User: Here are a target, an 8-oxo-dGTP diphosphatase from Chlorobiaceae, and a 66-residue minibinder.

Target: MHTFTFCPKCGTPLQEAVIENRDRQQCPACSWIHYRNPLPVTIAFARNQDDELLVIRRAHPPAENEWALPGGFLETGETPEEGCLRELLEETSLKGRVEGLIGAYHRENEMYGSLLVIAYKIIVHTPEIRINHEVHEAGFYHPDALPDIRIPLHNQIISDAASLVSPGSLR

Starting binder: MKLNREQALQLFEYLYEKYHPEKAKDEDLKRKHYKEFQKYYEENLENSGFDQYQTYEKIKEFVKSK

The predicted pose of the binder on its target:
């Protein structure tokens, strides 16, 4: 869990307090309160027309050099779907559509604290990957031949995506 | 994404513990370095054009200098 030792406004050691029936940290000098709101992140479970999964190798901490699903922080002024597609476009130059929500997840990250992770199933329209500085490499892989994804949440998302019924598969 | 003040200070505490685990046990020394970082942040990072990765590297450099 991410906590502060000192007030980020004035540097005074923080105290525990019960505020709105929750344990929180409060500055005794300037009254700053640490509200532990999670940061929203989107993750793309993105497949091409051949049902191959897009995975990237991360260029920066956290999980530097690890294989992962594409994703990033949601920004103000966009829906979670818009944010997920924006990150996909920024990291890989790929365009797609959201097919559906896979799920929402909680994670603790040592660098950024509490995260709300929202994962979307995406179908990619365009064939050419062009990576940015956030990514070392990227590719489409058949589900049986994925690179070794060691991030547990991303394996959970892949498993959860496999459990979803395609709307078009009931013909 | 640009990190705000609170996020930058959280990264400082994370990196300080990572690079100086024994110094982090000395709360007076840690507080001194935290207040030095608050000043550094206000002077060098708060109004920069740095993204989250550039900011991370600047914080790491600062921490390692302590």
């Amino acid at each position: 869990m991410h906590t502060f030792t000192f007030c980020p406004k004035c540097g005074t050691p923080l105290q525990e307090a019960v505020i709105e029936n929750r344990d929180r940290q409060q500055c005794p000098a300037c009254s700053w309160i640490h509200y532990r709101n999670p940061l929203p992140v989107t993750i793309a479970f993105a497949r091409n027309q051949d049902d191959e999964l897009l995975v990237i190798r991360r260029a920066h901490p956290p999980a530097e050099n690890e294989w992962a699903l594409p994703g990033g922080f949601l920004e103000t002024g966009e829906t979670p779907e818009e944010g997920c597609l924006r990150e996909l476009l920024e990291e890989t130059s790929l365009k797609g559509r959201v097919e559906g929500l896979i799920g929402a997840y909680h994670r603790e990250n040592e660098m950024y604290g509490s995260l709300l992770v929202i994962a979307y199933k995406i179908i990619v329209h365009t064939p050419e990957i062009r990576i940015n500085h956030e990514v070392h490499e990227a590719g489409f892989y058949h589900p049986d031949a994925l690179p070794d994804i060691r991030i547990p949440l991303h394996n959970q998302i892949i498993s959860d995506a496999a459990s979803l019924v395609s709307p078009g598969s009931l013909r | 994404m640009k990190l705000n003040r609170e996020q930058a200070l959280q990264l400082f505490e994370y990196l300080y513990e990572k690079y100086h685990p024994e110094k982090a046990k000395d709360e007076d020394l840690k507080r001194k370095h935290y207040k030095e970082f608050q000043k550094y942040y206000e002077e060098n990072l708060e109004n920069s054009g740095f993204d989250q990765y550039q900011t991370y590297e600047k914080i790491k450099e600062f921490v390692k200098s302590k």

How does the binder sit?

Expert: All structures and binding effects here are computed, not measured. Binder helices 1 and 3 lie along the target's N-terminal loop, from His2 to Pro13. Binder Glu13, Lys30, Arg31 and Tyr34 all hydrogen bond to that loop. Helix 1 also reaches target Glu110 and Met111, while helix 4 rests against target His60, Pro61 and Glu134.

User: Describe the change in predicted affinity resulting from L9F+Q10G.

Expert: Predicted affinity rises, making this the baseline. Binder Phe9 sits against target Pro8, as leucine does. Gly10 gives up glutamine's packing on target His2 and Phe4, and binder Glu6 now meets Phe4. Removing a side chain may relieve crowding, though this step cannot separate the substitutions.

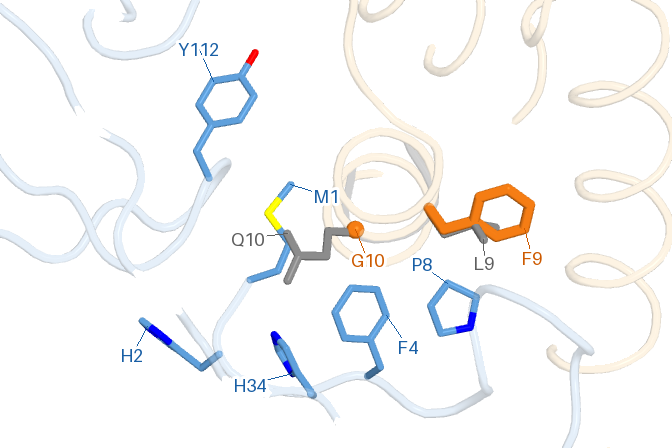
Q10G and L9F near target His2, Phe4 and Pro8, with old side chains gray, new ones orange and target residues blue. The close-ups each come from a single predicted structure, whose polar contacts are dashed; the text counts only contacts that most of the models share.

User: Would R5F+Y53F help or hurt the interaction with the target?

Expert: Hurt, by prediction, so the baseline stays. Binder Phe5 lies against target Pro8 and Lys9 but cannot make arginine's hydrogen bond to the Pro8 backbone. Phe53 keeps tyrosine's contacts with target His60 and Glu134, so position 5 is the likelier cause.

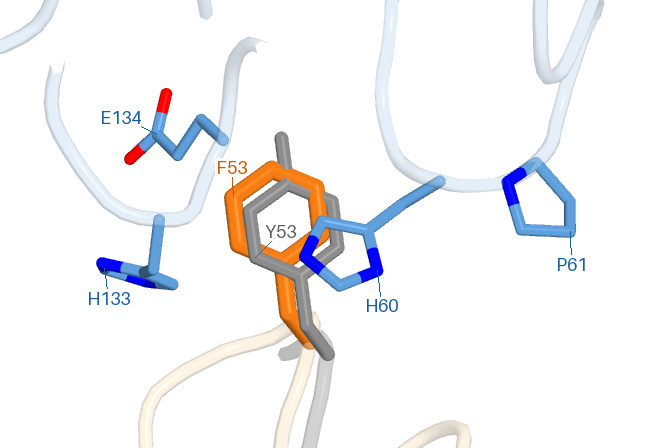
Y53F beside target His60 and Glu134.

User: What's K30E+Q52K likely to do to binding?

Expert: Likely nothing, as modelled, and neither is kept. Binder Glu30 loses lysine's hydrogen bond to target Thr5 but still leans on Phe6, suggesting that the bond is dispensable. Binder residue 52 only grazes target Phe73 either way.

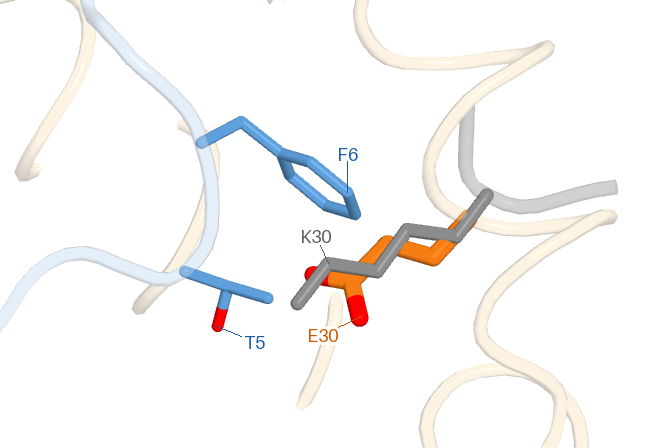
K30E beside target Thr5 and Phe6.

User: How does predicted affinity change with G10K+R31Y?

Expert: It falls, and the pair is dropped. Binder Lys10 fills the space by target His2 and Phe4 again, possibly restoring the crowding. Binder Tyr31 keeps arginine's contact with target Phe6 but loses Pro13. Either could be responsible.

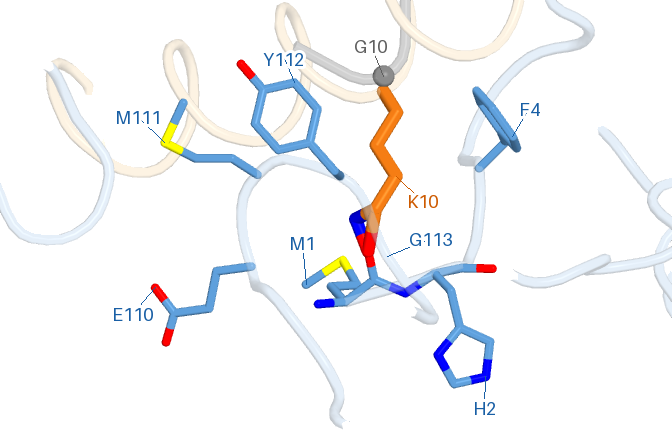
G10K near target His2 and Phe4.

User: Would F9L+E27P help or hurt?

Expert: Neither, really, in the predictions, so the baseline stands. Binder Leu9 covers target Pro8 as phenylalanine does, and binder residue 27 just brushes target Phe6 before and after. This hints that the earlier gain comes mostly from Gly10.

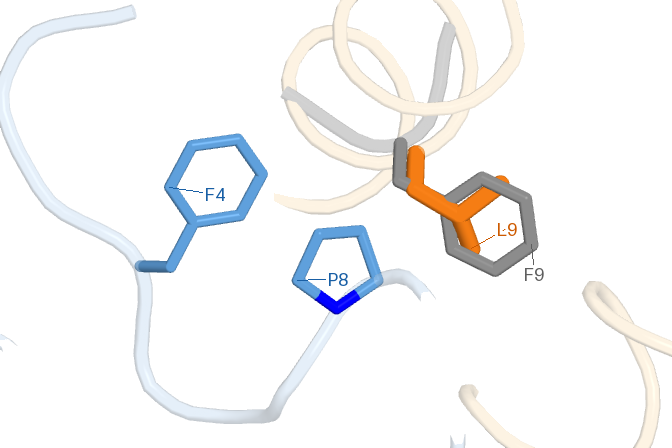
F9L beside target Phe4 and Pro8.

User: What's Q52I likely to do to binding?

Expert: It is expected to diminish it, so Gln52 stays. Binder Ile52 packs against target Phe73 and Tyr112, which glutamine hardly reaches, while binder Leu3 loses Tyr112. A nonpolar side chain would seem to suit those rings, and the contacts do not clearly explain the decline.

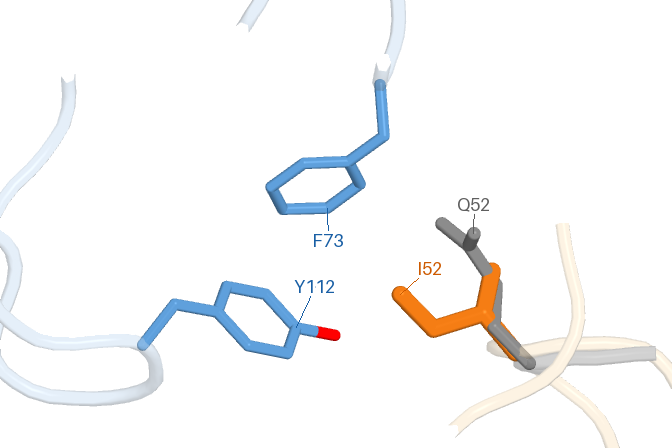
Q52I beside target Phe73 and Tyr112.

User: Describe the change in predicted affinity from Q38M.

Expert: Predicted affinity goes up, and Met38 joins the baseline. Binder Gln38 only skims target Lys9 and Cys10, whereas methionine settles onto Cys10 and Gly11. Binder Arg31 also regains a hydrogen bond to the target's Gly11 backbone. A flexible, nonpolar side chain probably fits this cysteine-bearing turn better than an amide.

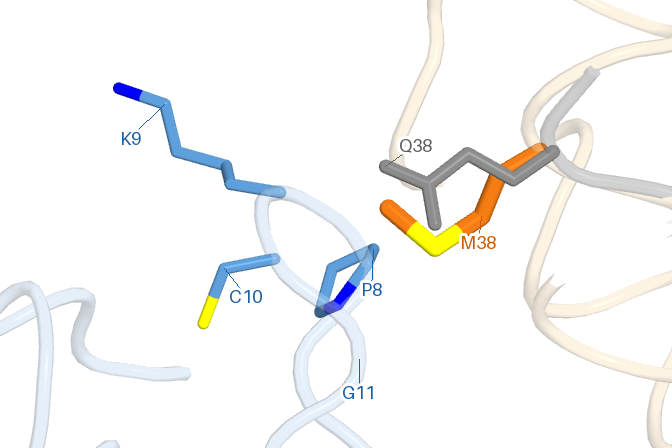
Q38M beside target Lys9, Cys10 and Gly11.

User: Would E13Y help or hurt the interaction?

Expert: It is predicted to hurt, so Glu13 stays. Binder Tyr13 still rests on target Phe4 and Thr5 and bonds to the loop's backbone, but glutamate's hydrogen bond to the Thr5 side chain disappears. A carboxylate, able to accept bonds from both backbone and hydroxyl, seems the better match.

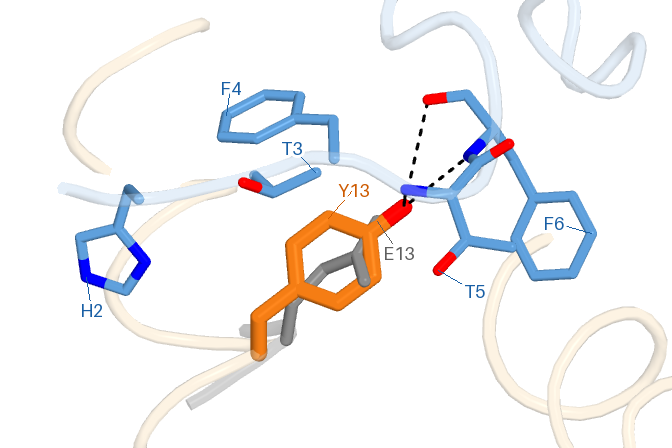
E13Y beside target Phe4, Thr5 and Phe6.

User: What's the likely effect of F9Y+L11F on binding?

Expert: Predicted binding is weaker, and both are set aside. Binder Tyr9 adds target Phe4 to its Pro8 contact, and Phe11 meets target Met111 and Tyr112 as leucine does. Binder Arg5, however, loses its bond to the Pro8 backbone. The added bulk may nudge helix 1 out of place.

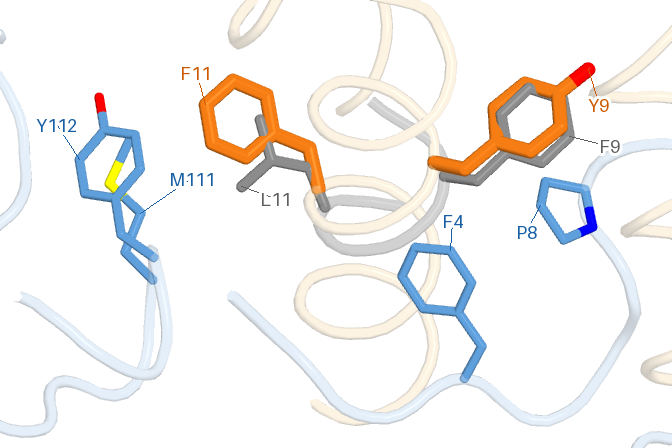
L11F and F9Y near target Phe4, Pro8, Met111 and Tyr112.

User: What happens to predicted affinity with F9V+R31K?

Expert: It falls sharply, leaving the baseline unchanged. Binder Val9 touches target Phe4 and Pro8, but Lys31 keeps only target Phe6, losing Pro13 and the bond to the Gly11 backbone. Binder Tyr34 and Met38 also shed contacts with the loop. Positive charge alone seems not to replace arginine, though valine, a poor helix former, may share the blame.

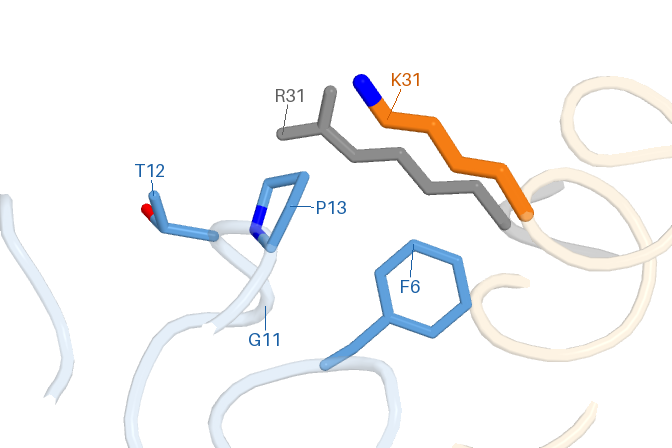
R31K near target Phe6, Gly11 and Pro13.

User: Would R31H help or hurt?

Expert: Neither, as modelled, so Arg31 remains. Binder His31 reproduces arginine's packing on target Phe6 and Pro13 and its bond to the Gly11 backbone. A flat group with a well-placed hydrogen bond donor appears to matter more than charge.

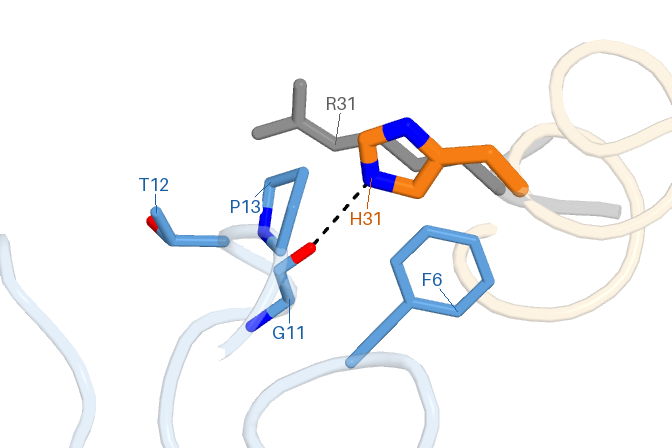
R31H near target Phe6, Gly11 and Pro13.

User: What's M1Y+Y34R likely to do to binding?

Expert: The pair is predicted to diminish it greatly, so neither carries forward. Binder Tyr1 keeps methionine's contacts with target Phe73 and Glu75. Binder Arg34 bonds to the backbone of target Cys7 and Pro8, but loses tyrosine's packing on both and its bond to the Phe6 backbone. Binder Arg31 and Met38 also lose contacts with target Gly11. The missing ring at 34 is the likelier cause.

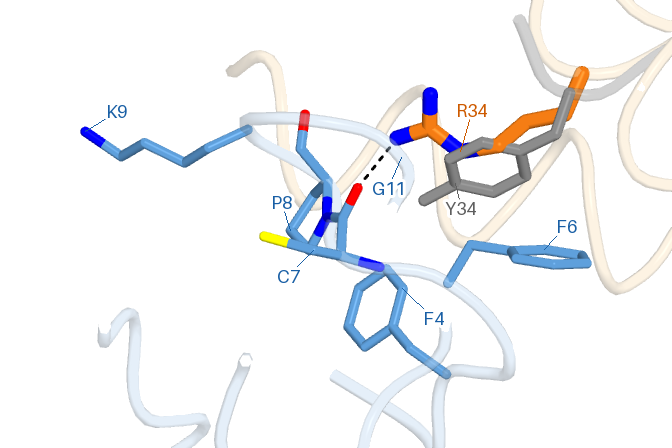
Y34R near target Phe6, Cys7, Pro8 and Gly11.

User: Describe how predicted affinity responds to F9V+E13I.

Expert: It drops steeply, and the baseline holds. Binder Val9 again touches target Phe4 and Pro8. Binder Ile13 retains Phe4, but its hydrocarbon side chain cannot replace glutamate's hydrogen bonds to target Thr5. That fits a need for a polar residue here, although Val9 appears in another large loss too.

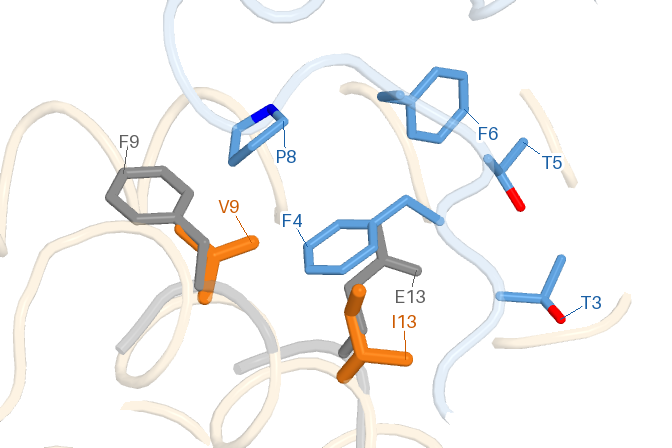
E13I and F9V near target Phe4, Thr5 and Pro8.

User: Would Q7M+K30M help or hurt the interaction?

Expert: Help, the predictions say, and both enter the baseline. Binder Gln7 scarcely reaches the target, whereas Met7 nestles against target Leu39, Phe73 and Tyr112. Binder Met30 keeps target Phe6 and gives up the bond to Thr5. Covering the hydrophobic patch plausibly drives the gain, but neither substitution is tested alone.

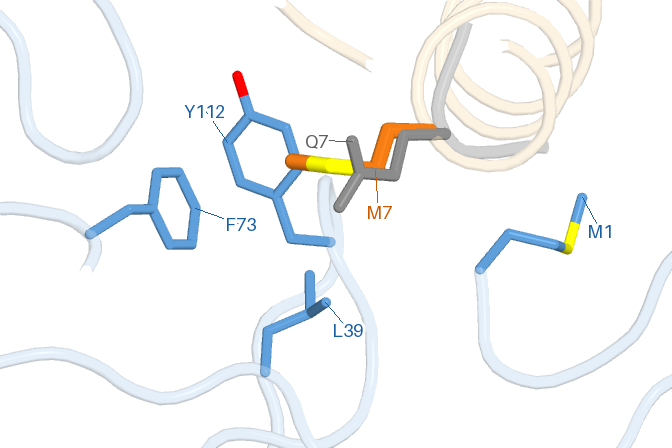
Q7M beside target Leu39, Phe73 and Tyr112.

User: What's E27L+K35L likely to do to binding?

Expert: Likely enhance it, going by the predictions, and this becomes the baseline. Binder Leu27 only grazes target Thr5 and Phe6, where glutamate rests on Phe6. Binder Leu35, like lysine, lightly touches target Cys10, and now Gly11 as well. These contacts do not explain the gain, though leucine might steady helix 3.

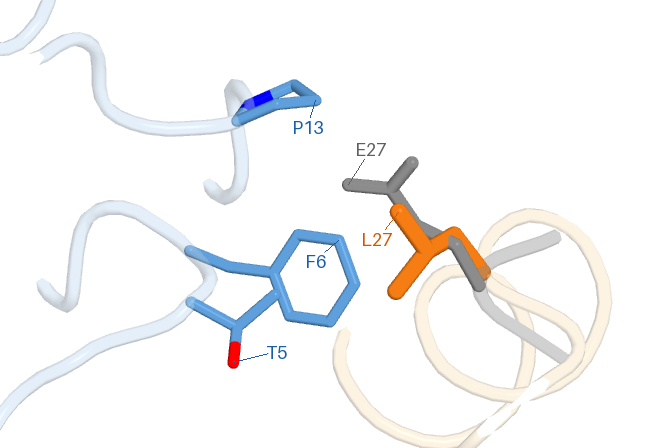
E27L near target Thr5 and Phe6.

User: Describe the change in predicted affinity resulting from L27E+R31Y.

Expert: Predicted affinity declines, so the pair is dropped. Binder Glu27 stays at the edge of target Phe6. Binder Tyr31 covers target Phe6 and Pro13 but lacks arginine's bond to the Gly11 backbone. That loss may matter, as may undoing part of the previous gain.

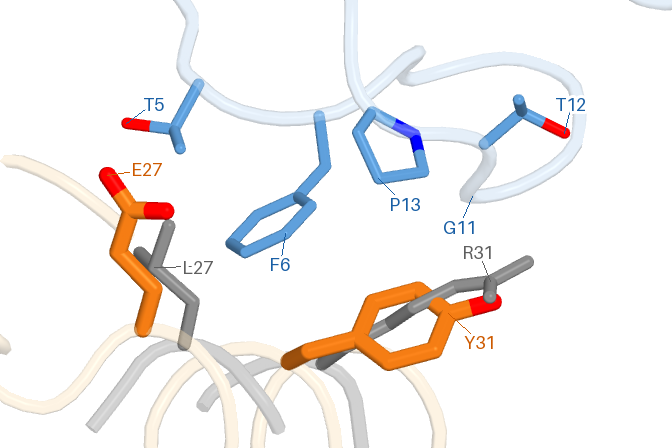
R31Y and L27E near target Phe6, Gly11 and Pro13.

User: Would M1G+E57D help or hurt?

Expert: Neither, really, by prediction, and the baseline stays. Binder Gly1 trades methionine's packing on target Phe73 and Glu75 for a backbone hydrogen bond to target Glu87. Binder Asp57 brushes target His60, where glutamate has no lasting contact. Both positions look peripheral.

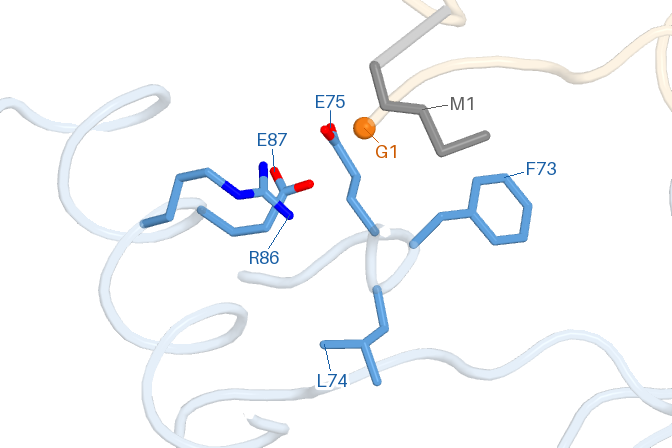
M1G near target Phe73, Glu75 and Glu87.

User: Which design comes out best?

Expert: The one carrying Q7M+L9F+Q10G+E27L+K30M+K35L+Q38M. It is predicted to bind far better than the start, with a confidently modelled interface.

Final binder: MKLNREMAFGLFEYLYEKYHPEKAKDLDLMRKHYLEFMKYYEENLENSGFDQYQTYEKIKEFVKSK

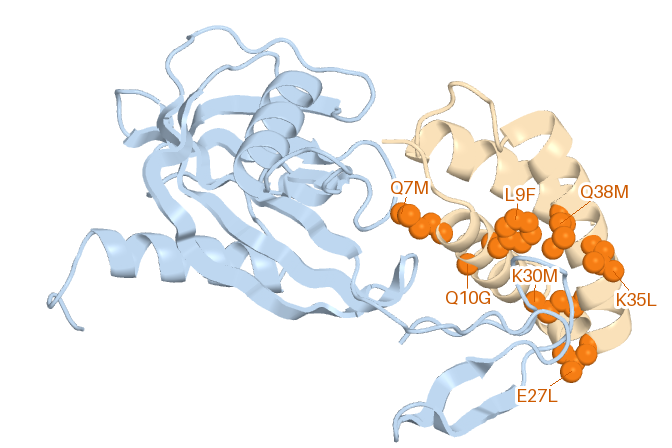
The whole final complex, with the target pale blue, the binder pale orange and side chains that differ from the start as orange spheres.

User: What does this target want from a binder?

Expert: The predictions favor a close grip on the target's N-terminal loop. On the binder, that means glutamate at 13 bonding to target Thr5, arginine or histidine at 31 spanning target Phe6, Gly11 and Pro13, and tyrosine at 34 lying along the loop. Binder Arg5 probably contributes through the target's Pro8 backbone.

Around these, they favor methionine at 38 against target Cys10 and phenylalanine or leucine at 9 on target Pro8. With support only from paired substitutions, they also favor methionine at 7 on the target's Leu39, Phe73 and Tyr112 patch, glycine at 10, methionine at 30, and leucines at 27 and 35.

They disfavor tyrosine at 13 and isoleucine at 52, even though both pack against the target. Less certainly, they argue against phenylalanine at 5, valine at 9, lysine at 10, extra bulk at 9 and 11 together, isoleucine at 13, lysine or tyrosine at 31, and arginine at 34.